Minibinder variants against a Terapinvirus tail assembly chaperone

The starting design was a helical minibinder of 94 residues, modeled with its first, third and fourth helices against a largely helical surface of the Terapinvirus tail assembly chaperone.

Target sequence: MSEDTTATTEEGRVVAPRNVQEMRELKAVKATEASTSFANFMNANLANAEGYTPVTPEQAWTLIYTHRVWQGSDERAAEKEALKTQKSAAAEARKAEREAKKQERDRIAAEKKAEKERKAAEKKAKEAEAGEDLEAADTEGEGEIAPRKRKPRSRTPKAETPAETPAESEAVEPGADGF

Starting binder sequence: SSSPSQLFGALDEMLEILERRPSPEEAIRLLEGIARRAERIEDETHRNFALMLTNIVRAYYVAKGSGSPSFPPEKAERVRREIIGFIREVFDFQ

Folding the sequences together gives this model.
Amino acid sequence: MSEDTTATTEEGRVVAPRNVQEMRELKAVKATEASTSFANFMNANLANAEGYTPVTPEQAWTLIYTHRVWQGSDERAAEKEALKTQKSAAAEARKAEREAKKQERDRIAAEKKAEKERKAAEKKAKEAEAGEDLEAADTEGEGEIAPRKRKPRSRTPKAETPAETPAESEAVEPGADGF
Amino acid sequence: SSSPSQLFGALDEMLEILERRPSPEEAIRLLEGIARRAERIEDETHRNFALMLTNIVRAYYVAKGSGSPSFPPEKAERVRREIIGFIREVFDFQ
């Protein structure tokens, strides 16, 4: 009889279960073996603990059988479906949180860009206004040509690399670091 | 709550206690509370399963708190891992 718990001892070639029924039977055999091993281990190691009640293999096996019957009930099926739904909802919530953080970062970046553009336009308007005043006093023109402007660009060489690694993006979050 | 939900709730509480590693005195107090709630589980089989595991976890903390040379820290850690592994096996029946 116990030799017929086949899949485990001859298992150099465990055959995958062919259907749901065979899968359940294999799980029951493994659960029985695990419960027996567990009971023996606990009894051996906790025997001297005051108040310990030893577990017989039959108690463990019977409890696994009862748990197996419950596993096949409509009640367990409903609970399993509810758990699946809960996990899916948690995944959606986490995804929504990531999207919200991304949108907030994008909004902040857009605000900073708009503020930068606004200040640049304000500065340019001020320079034009001052240029009108200087017109009355003659030009010192050199400012008009950006000749020796440093390099082509106050641009940082790293600006706008074709792509950022996601980890780098996340490491450099404006003001939302940690929160 | 139903008997299966009460059983799995008790198992989840025991798992948390084992992973949080409270003092033996605190753990035993928490486990006594679990046992009292488990005694009210209506289905005899679910009740007996919860009480059996509560007794095992309680015995682990009794042995750990005794300081007995027959239950040294390395043995205590093995026992703890085996209990956690068994409870997780019960949760993973799919």
């Amino acid at each position: 009889m116990s030799e017929d718990t086949t899949a485990t001892t001859e298992e150099g070639r465990v055959v995958a279960p062919r259907n749901v029924q065979e899968m359940r039977e294999l799980k029951a055999v493994k659960a029985t073996e695990a419960s027996t091993s567990f009971a023996n281990f606990m009894n051996a190691n906790l025997a001297n603990a005051e108040g310990y009640t030893p577990v017989t293999p039959e108690q463990a096996w019977t409890l696994i059988y009862t748990h197996r019957v419950w596993q096949g009930s409509d009640e367990r099926a409903a609970e399993k479906e509810a758990l699946k739904t809960q996990k899916s909802a948690a995944a959606e919530a986490r995804k929504a949180e990531r999207e919200a953080k991304k949108q907030e970062r994008d909004r902040i970046a857009a605000e900073k860009k708009a503020e930068k553009e606004r200040k640049a336009a304000e500065k340019k308007a001020k320079e034009a206004e001052a240029g009108e005043d200087l017109e009355a006093a003659d030009t010192e023109g050199e400012g008009e040509i950006a000749p020796r402007k440093r390099k082509p660009r106050s641009r940082t060489p790293k600006a706008e690399t074709p792509a950022e690694t996601p980890a780098e993006s996340e490491a450099v979050e404006p003001g939302a670091d940690g929160f | 709550s139903s008997s299966p939900s009460q059983l799995f709730g008790a198992l989840d509480e025991m798992l948390e206690i084992l992973e949080r590693r409270p003092s033996p005195e605190e753990a035993i107090r928490l486990l006594e509370g679990i046992a009292r709630r488990a005694e009210r589980i209506e289905d005899e089989t679910h009740r007996n399963f919860a009480l059996m595991l509560t007794n095992i976890v309680r015995a682990y903390y009794v042995a750990k708190g005794s300081g007995s040379p027959s239950f040294p820290p390395e043995k205590a850690e093995r026992v703890r891992r085996e209990i956690i592994g068994f409870i997780r096996e019960v949760f993973d029946f799919q």

Binder helix 1 lay against the target's His67 and Trp70. Helix 3 crossed a hydrophobic stretch that included target Phe38, Met42, Val55 and Leu63, while helix 4 ran along target Phe38, Phe41, Met42 and Asn45.

All structures, and all judgments of whether a mutation helped, hurt or preserved binding, came from computation rather than measurement. Each variant was a single mutation of the running best, and was carried forward only if predicted to be better.

Binder Phe93, in the terminal loop, rested on target Ala31 and was mutated to Arg. The variant showed essentially unchanged predicted binding, so the starting design stayed. Arg93 made a backbone hydrogen bond with target Gln71, and binder Val90 gained contact with target His67, which may have offset the lost aromatic packing.

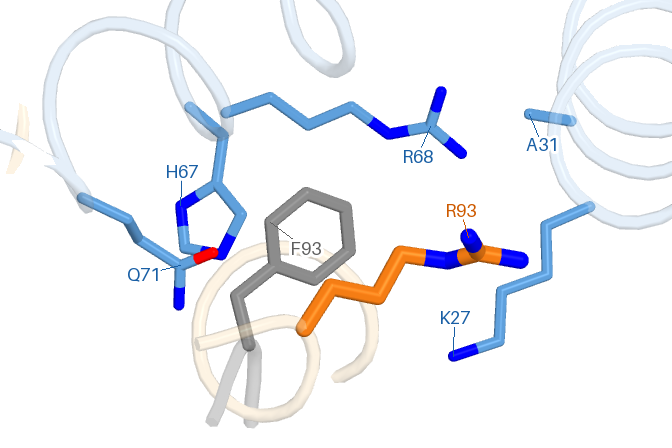
Binder Phe93 (gray) to Arg (orange), with target Lys27, Ala31, His67, Arg68 and Gln71 in blue. Throughout, dashed lines are the polar contacts of just the one model drawn; the text goes by what most predictions agree on, which may be fewer bonds.

Binder Ile83, on helix 4, lay against target Met42. For the Ile83 to Leu variant, the predicted affinity improved, and it became the running best. Leucine kept that contact and also reached target Phe38, while binder Phe8 and Leu11 gained contact with target Leu63. Moving the side chain's branch farther from the backbone probably gave a closer hydrophobic fit at the same size.

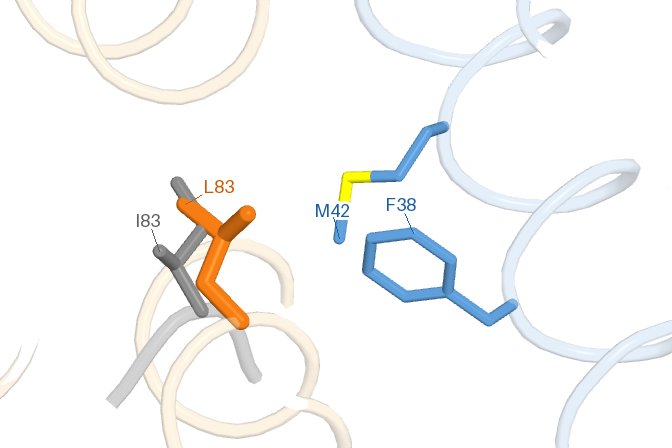
Binder Ile83 to Leu, with target Phe38 and Met42.

On helix 3, binder Ala63 only grazed target Leu46 and Ala49. The short version for Ala63 to Trp: likely no change. The indole packed against target Leu46, Asn48 and Ala49, but binder Ile56 lost target Phe38 and Met42, and binder Tyr60 lost target Leu46. The extra bulk seemed to trade one patch of packing for another.

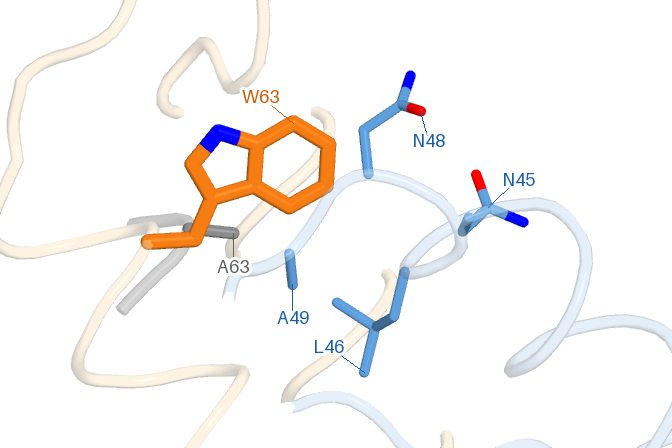
Binder Ala63 to Trp, with target Asn45, Leu46, Asn48 and Ala49.

Binder Val90, on helix 4, sat against target Leu63, Ile64 and His67, with a backbone hydrogen bond to the histidine. When Val90 to Glu was modeled, the complex was greatly destabilized. The binder shifted, and glutamate formed a salt bridge with target Arg68 and a backbone hydrogen bond with target Gln71. A carboxylate is costly to bury, and these polar contacts apparently could not replace valine's hydrophobic fit.

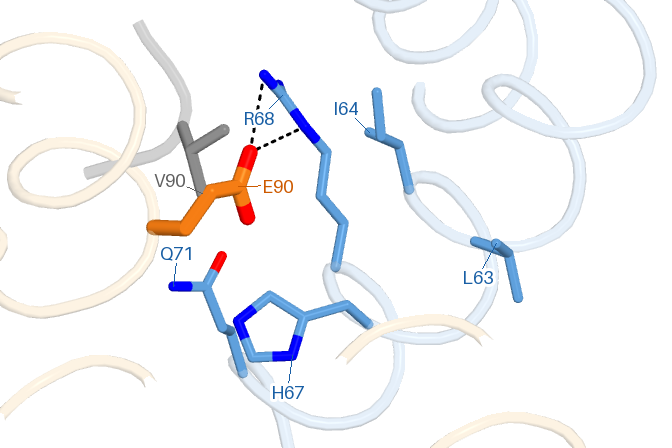
Binder Val90 to Glu, with target Leu63, Ile64, His67, Arg68 and Gln71.

Binder Phe93, which in the running best touched target Lys27, Ala28, Ala31, Trp61, Ile64 and Arg68, was mutated to Ile. In the model, this variant seemed to bind far less strongly than the running best. Isoleucine merely brushed target Arg68, and the binder moved. A short, branched side chain probably could not span the site. The tolerated arginine had more reach, and was also tried in a design where the ring touched less of the target.

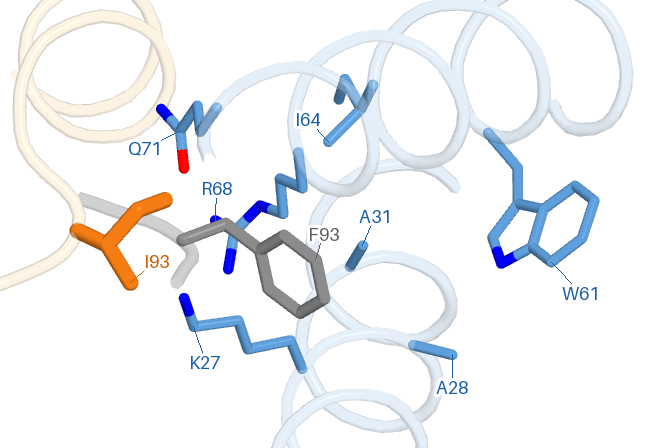
Binder Phe93 to Ile, with target residues including Lys27, Ala31, Trp61, Ile64 and Arg68.

Binder Ile56, on helix 3, contacted target Phe38, Met42, Tyr52 and Val55. The Ile56 to Ala variant showed about the same predicted binding. Alanine made only glancing contact with target Leu46, Tyr52 and Val55, while binder Asn55 settled against target Tyr52 and Thr53. That neighbor may have compensated, or isoleucine may have contributed less than its contacts suggested.

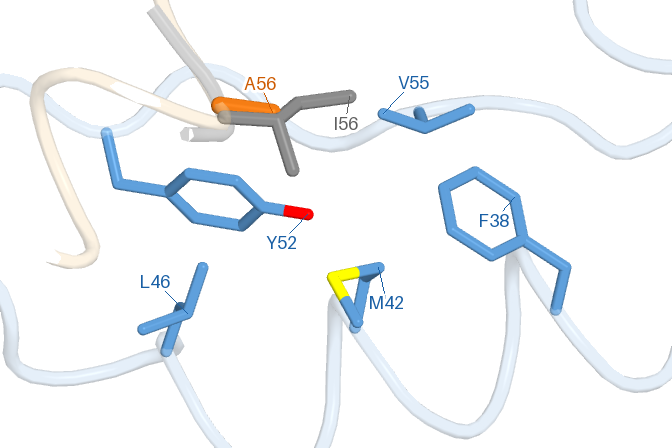
Binder Ile56 to Ala, with target Phe38, Met42, Leu46, Tyr52 and Val55.

Binder Ala27, on helix 2, had no lasting contact with the target. For the Ala27 to Gly variant, the computed affinity declined. Glycine had none either, but binder Tyr60, Phe86 and Phe93 each lost some packing. Glycine favors helices much less than alanine does, so it may have loosened the fold supporting the interface.

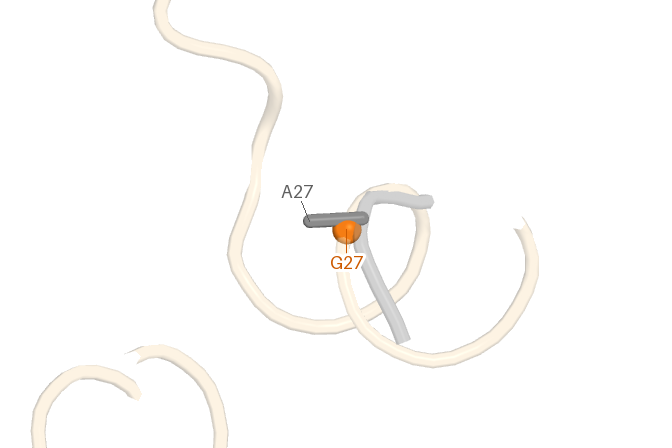
Binder Ala27 to Gly, with the old binder overlaid on the new pose and no target residue near enough to draw.

Binder Phe86, on helix 4, nestled among target Phe38, Ala60, Leu63 and Ile64. The short version for Phe86 to Arg: likely much worse binding. Arginine kept only target Phe38, the binder changed position, and helix 1 lost contacts as well. This nonpolar pocket presumably suited a phenyl ring and offered little to a charged group.

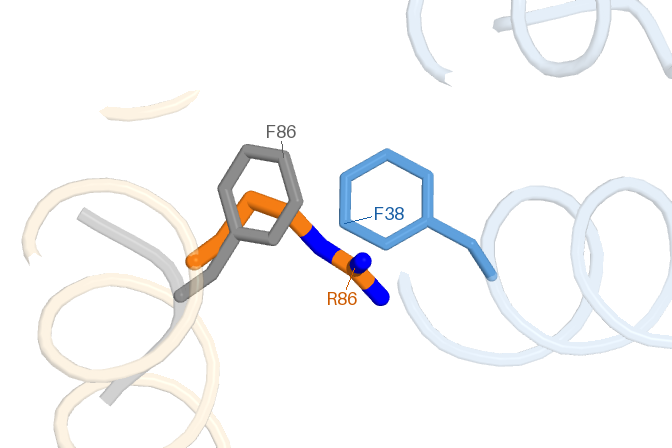
Binder Phe86 to Arg beside target Phe38, with the old binder overlaid on the new pose.

On helix 1, binder Phe8 pressed against target Leu63, Thr66, His67 and Trp70. When Phe8 to Ser was modeled, the complex was strongly destabilized. Serine only skimmed target Trp70, and binder Leu11 parted from target Leu63. The small polar side chain probably left bare a surface that the ring had covered.

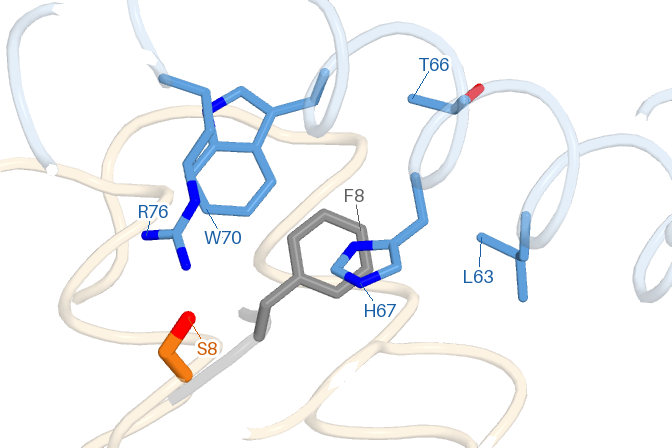
Binder Phe8 to Ser, with target Leu63, Thr66, His67, Trp70 and Arg76.

Binder Glu82, on helix 4, leaned on target Phe41. The Glu82 to Ala variant was predicted to bind far less strongly than the running best. Alanine still touched the same ring and no other contact changed, so the contacts did not explain the loss.

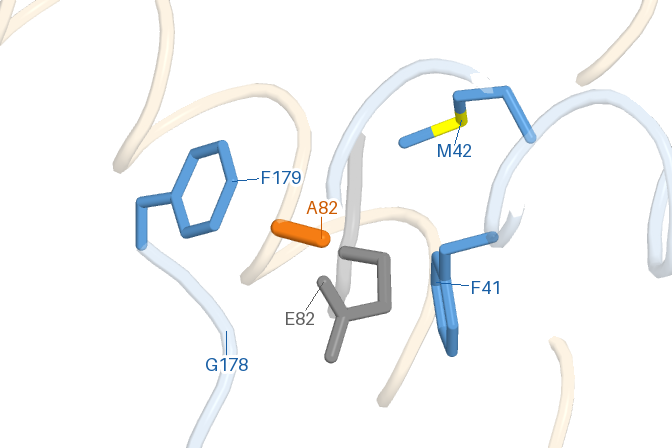
Binder Glu82 to Ala, with target Phe41, Met42, Gly178 and Phe179.

Binder Ile56, lying against target Phe38, Met42, Tyr52 and Val55, was next mutated to Pro. The variant showed roughly unchanged binding in the model. Proline retained only target Tyr52, and binder Asn55 again picked up target Tyr52 and Thr53. Proline usually disturbs a helix, so its acceptance, together with alanine's, suggested a permissive position.

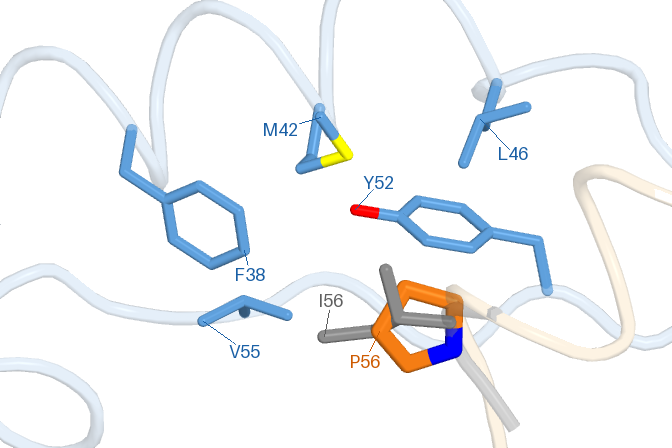
Binder Ile56 to Pro, with target Phe38, Met42, Leu46, Tyr52 and Val55.

Binder Phe8, whose ring met target Leu63, Thr66, His67 and Trp70, was then mutated to Val. For this variant, the predicted affinity declined sharply. Valine found no consistent target contact, and the binder shifted. Taken with the serine result, this implied that hydrophobicity alone was insufficient and that the site needed the ring's reach or flat face.

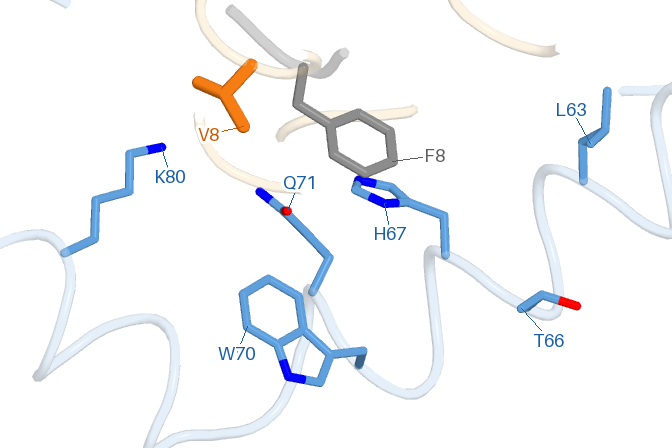
Binder Phe8 to Val, with target residues including Leu63, Thr66, His67 and Trp70.

The adjacent binder residue, Leu7, touched target Leu63. The short version for Leu7 to Glu: likely far worse binding. In an altered pose, glutamate lay against target Trp70, binder Phe8 lost target Leu63 and Thr66, and binder Asp12 formed a salt bridge with target Lys87. The new charge probably drove helix 1 off its hydrophobic seat.

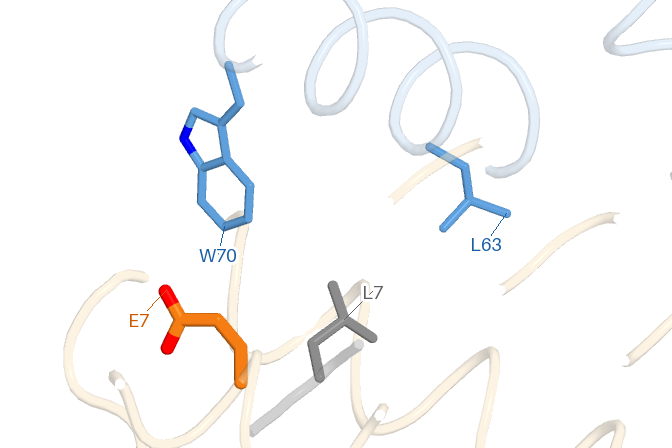
Binder Leu7 to Glu, with target Leu63 and Trp70.

Binder Glu89, on helix 4, made only faint contact with target Ala31, Ala34 and Ile64. When Glu89 to Phe was modeled, the complex was stabilized, and this variant, which retained Leu83, became the running best. The ring packed against those residues and target Lys30, while binder Phe93 exchanged target Trp61 for Tyr65. The target's small alanines likely left a nonpolar hollow better filled by a ring than by a carboxylate.

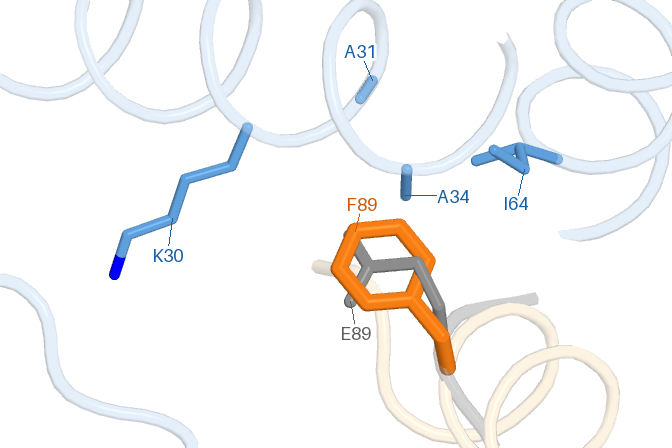
Binder Glu89 to Phe, with target Lys30, Ala31, Ala34 and Ile64.

Binder Phe91, also on helix 4, rested against target His67. In the model, the Phe91 to Ala variant seemed to bind about as strongly as the running best. Alanine scarcely reached the histidine, and binder Val90 lost target Leu63. The ring was perhaps dispensable because binder Phe8 and Val90 also covered target His67.

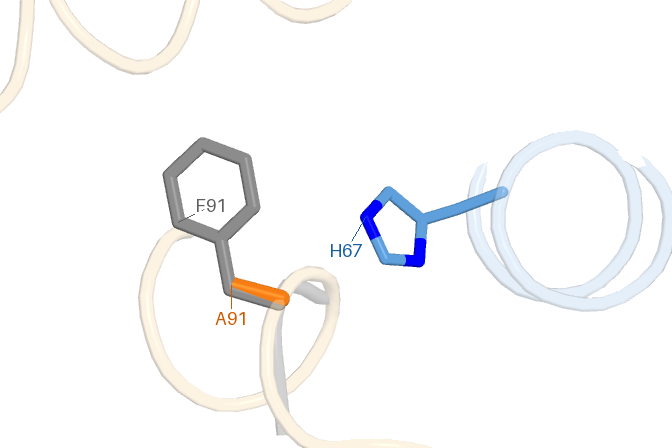
Binder Phe91 to Ala, with target His67.

Binder Tyr60, on helix 3, lay on target Leu46. The Tyr60 to Gln variant showed much the same computed binding. Glutamine only grazed that leucine, which suggested that the tyrosine's packing there added little.

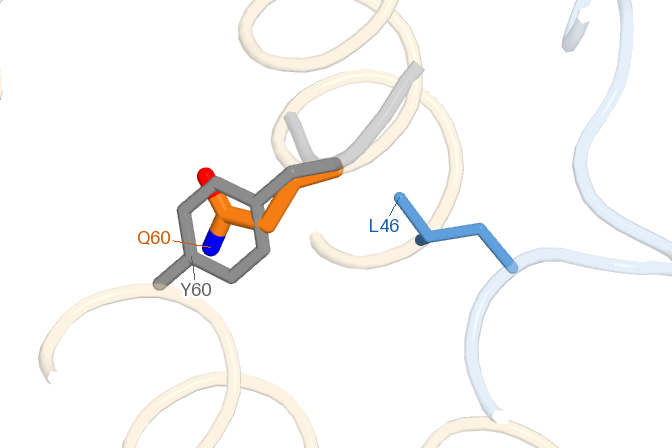
Binder Tyr60 to Gln, with target Leu46.

Binder Asp12, on helix 1, made no persistent target contact. For the Asp12 to Glu variant, the predicted affinity held steady. Glutamate made none either, so lengthening the side chain while keeping its charge presumably left the interface undisturbed.

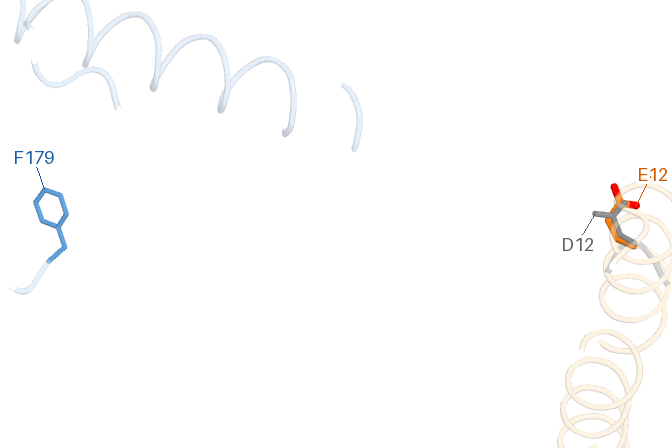
Binder Asp12 to Glu, with target Phe179.

The best design overall carried Ile83 to Leu and Glu89 to Phe. It was predicted to bind far better than the starting design, with a confidently modeled interface.

Final binder sequence: SSSPSQLFGALDEMLEILERRPSPEEAIRLLEGIARRAERIEDETHRNFALMLTNIVRAYYVAKGSGSPSFPPEKAERVRRELIGFIRFVFDFQ

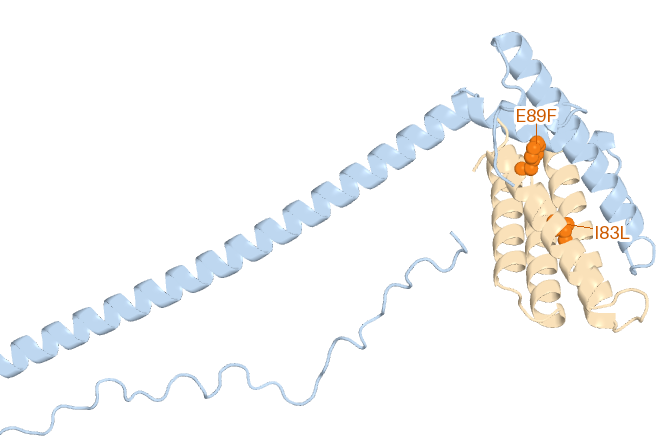
The final complex, with the target pale blue, the binder pale orange and the side chains that differ from the start as orange spheres.

Overall, the predictions favored a binder held by hydrophobic side chains on helices 1 and 4 and the terminal loop. On helix 1, that meant nonpolar Leu7 against target Leu63, and a large ring at position 8 reaching target His67 and Trp70. On helix 4, it meant Leu83 over target Phe38 and Met42, Phe86 among target Phe38, Ala60 and Ile64, Phe89 over target Ala31 and Ala34, and nonpolar Val90 by target Leu63 and Ile64. The models also preferred phenylalanine to isoleucine at binder position 93 and, for unclear reasons, glutamate to alanine at 82.

Binder positions 12, 56, 60, 63 and 91 accepted the substitutions tried, with no predicted gain. The predictions argued against charge at binder positions 7, 86 and 90, even where a new salt bridge appeared, against small side chains at position 8, and against glycine at position 27 in the supporting helix.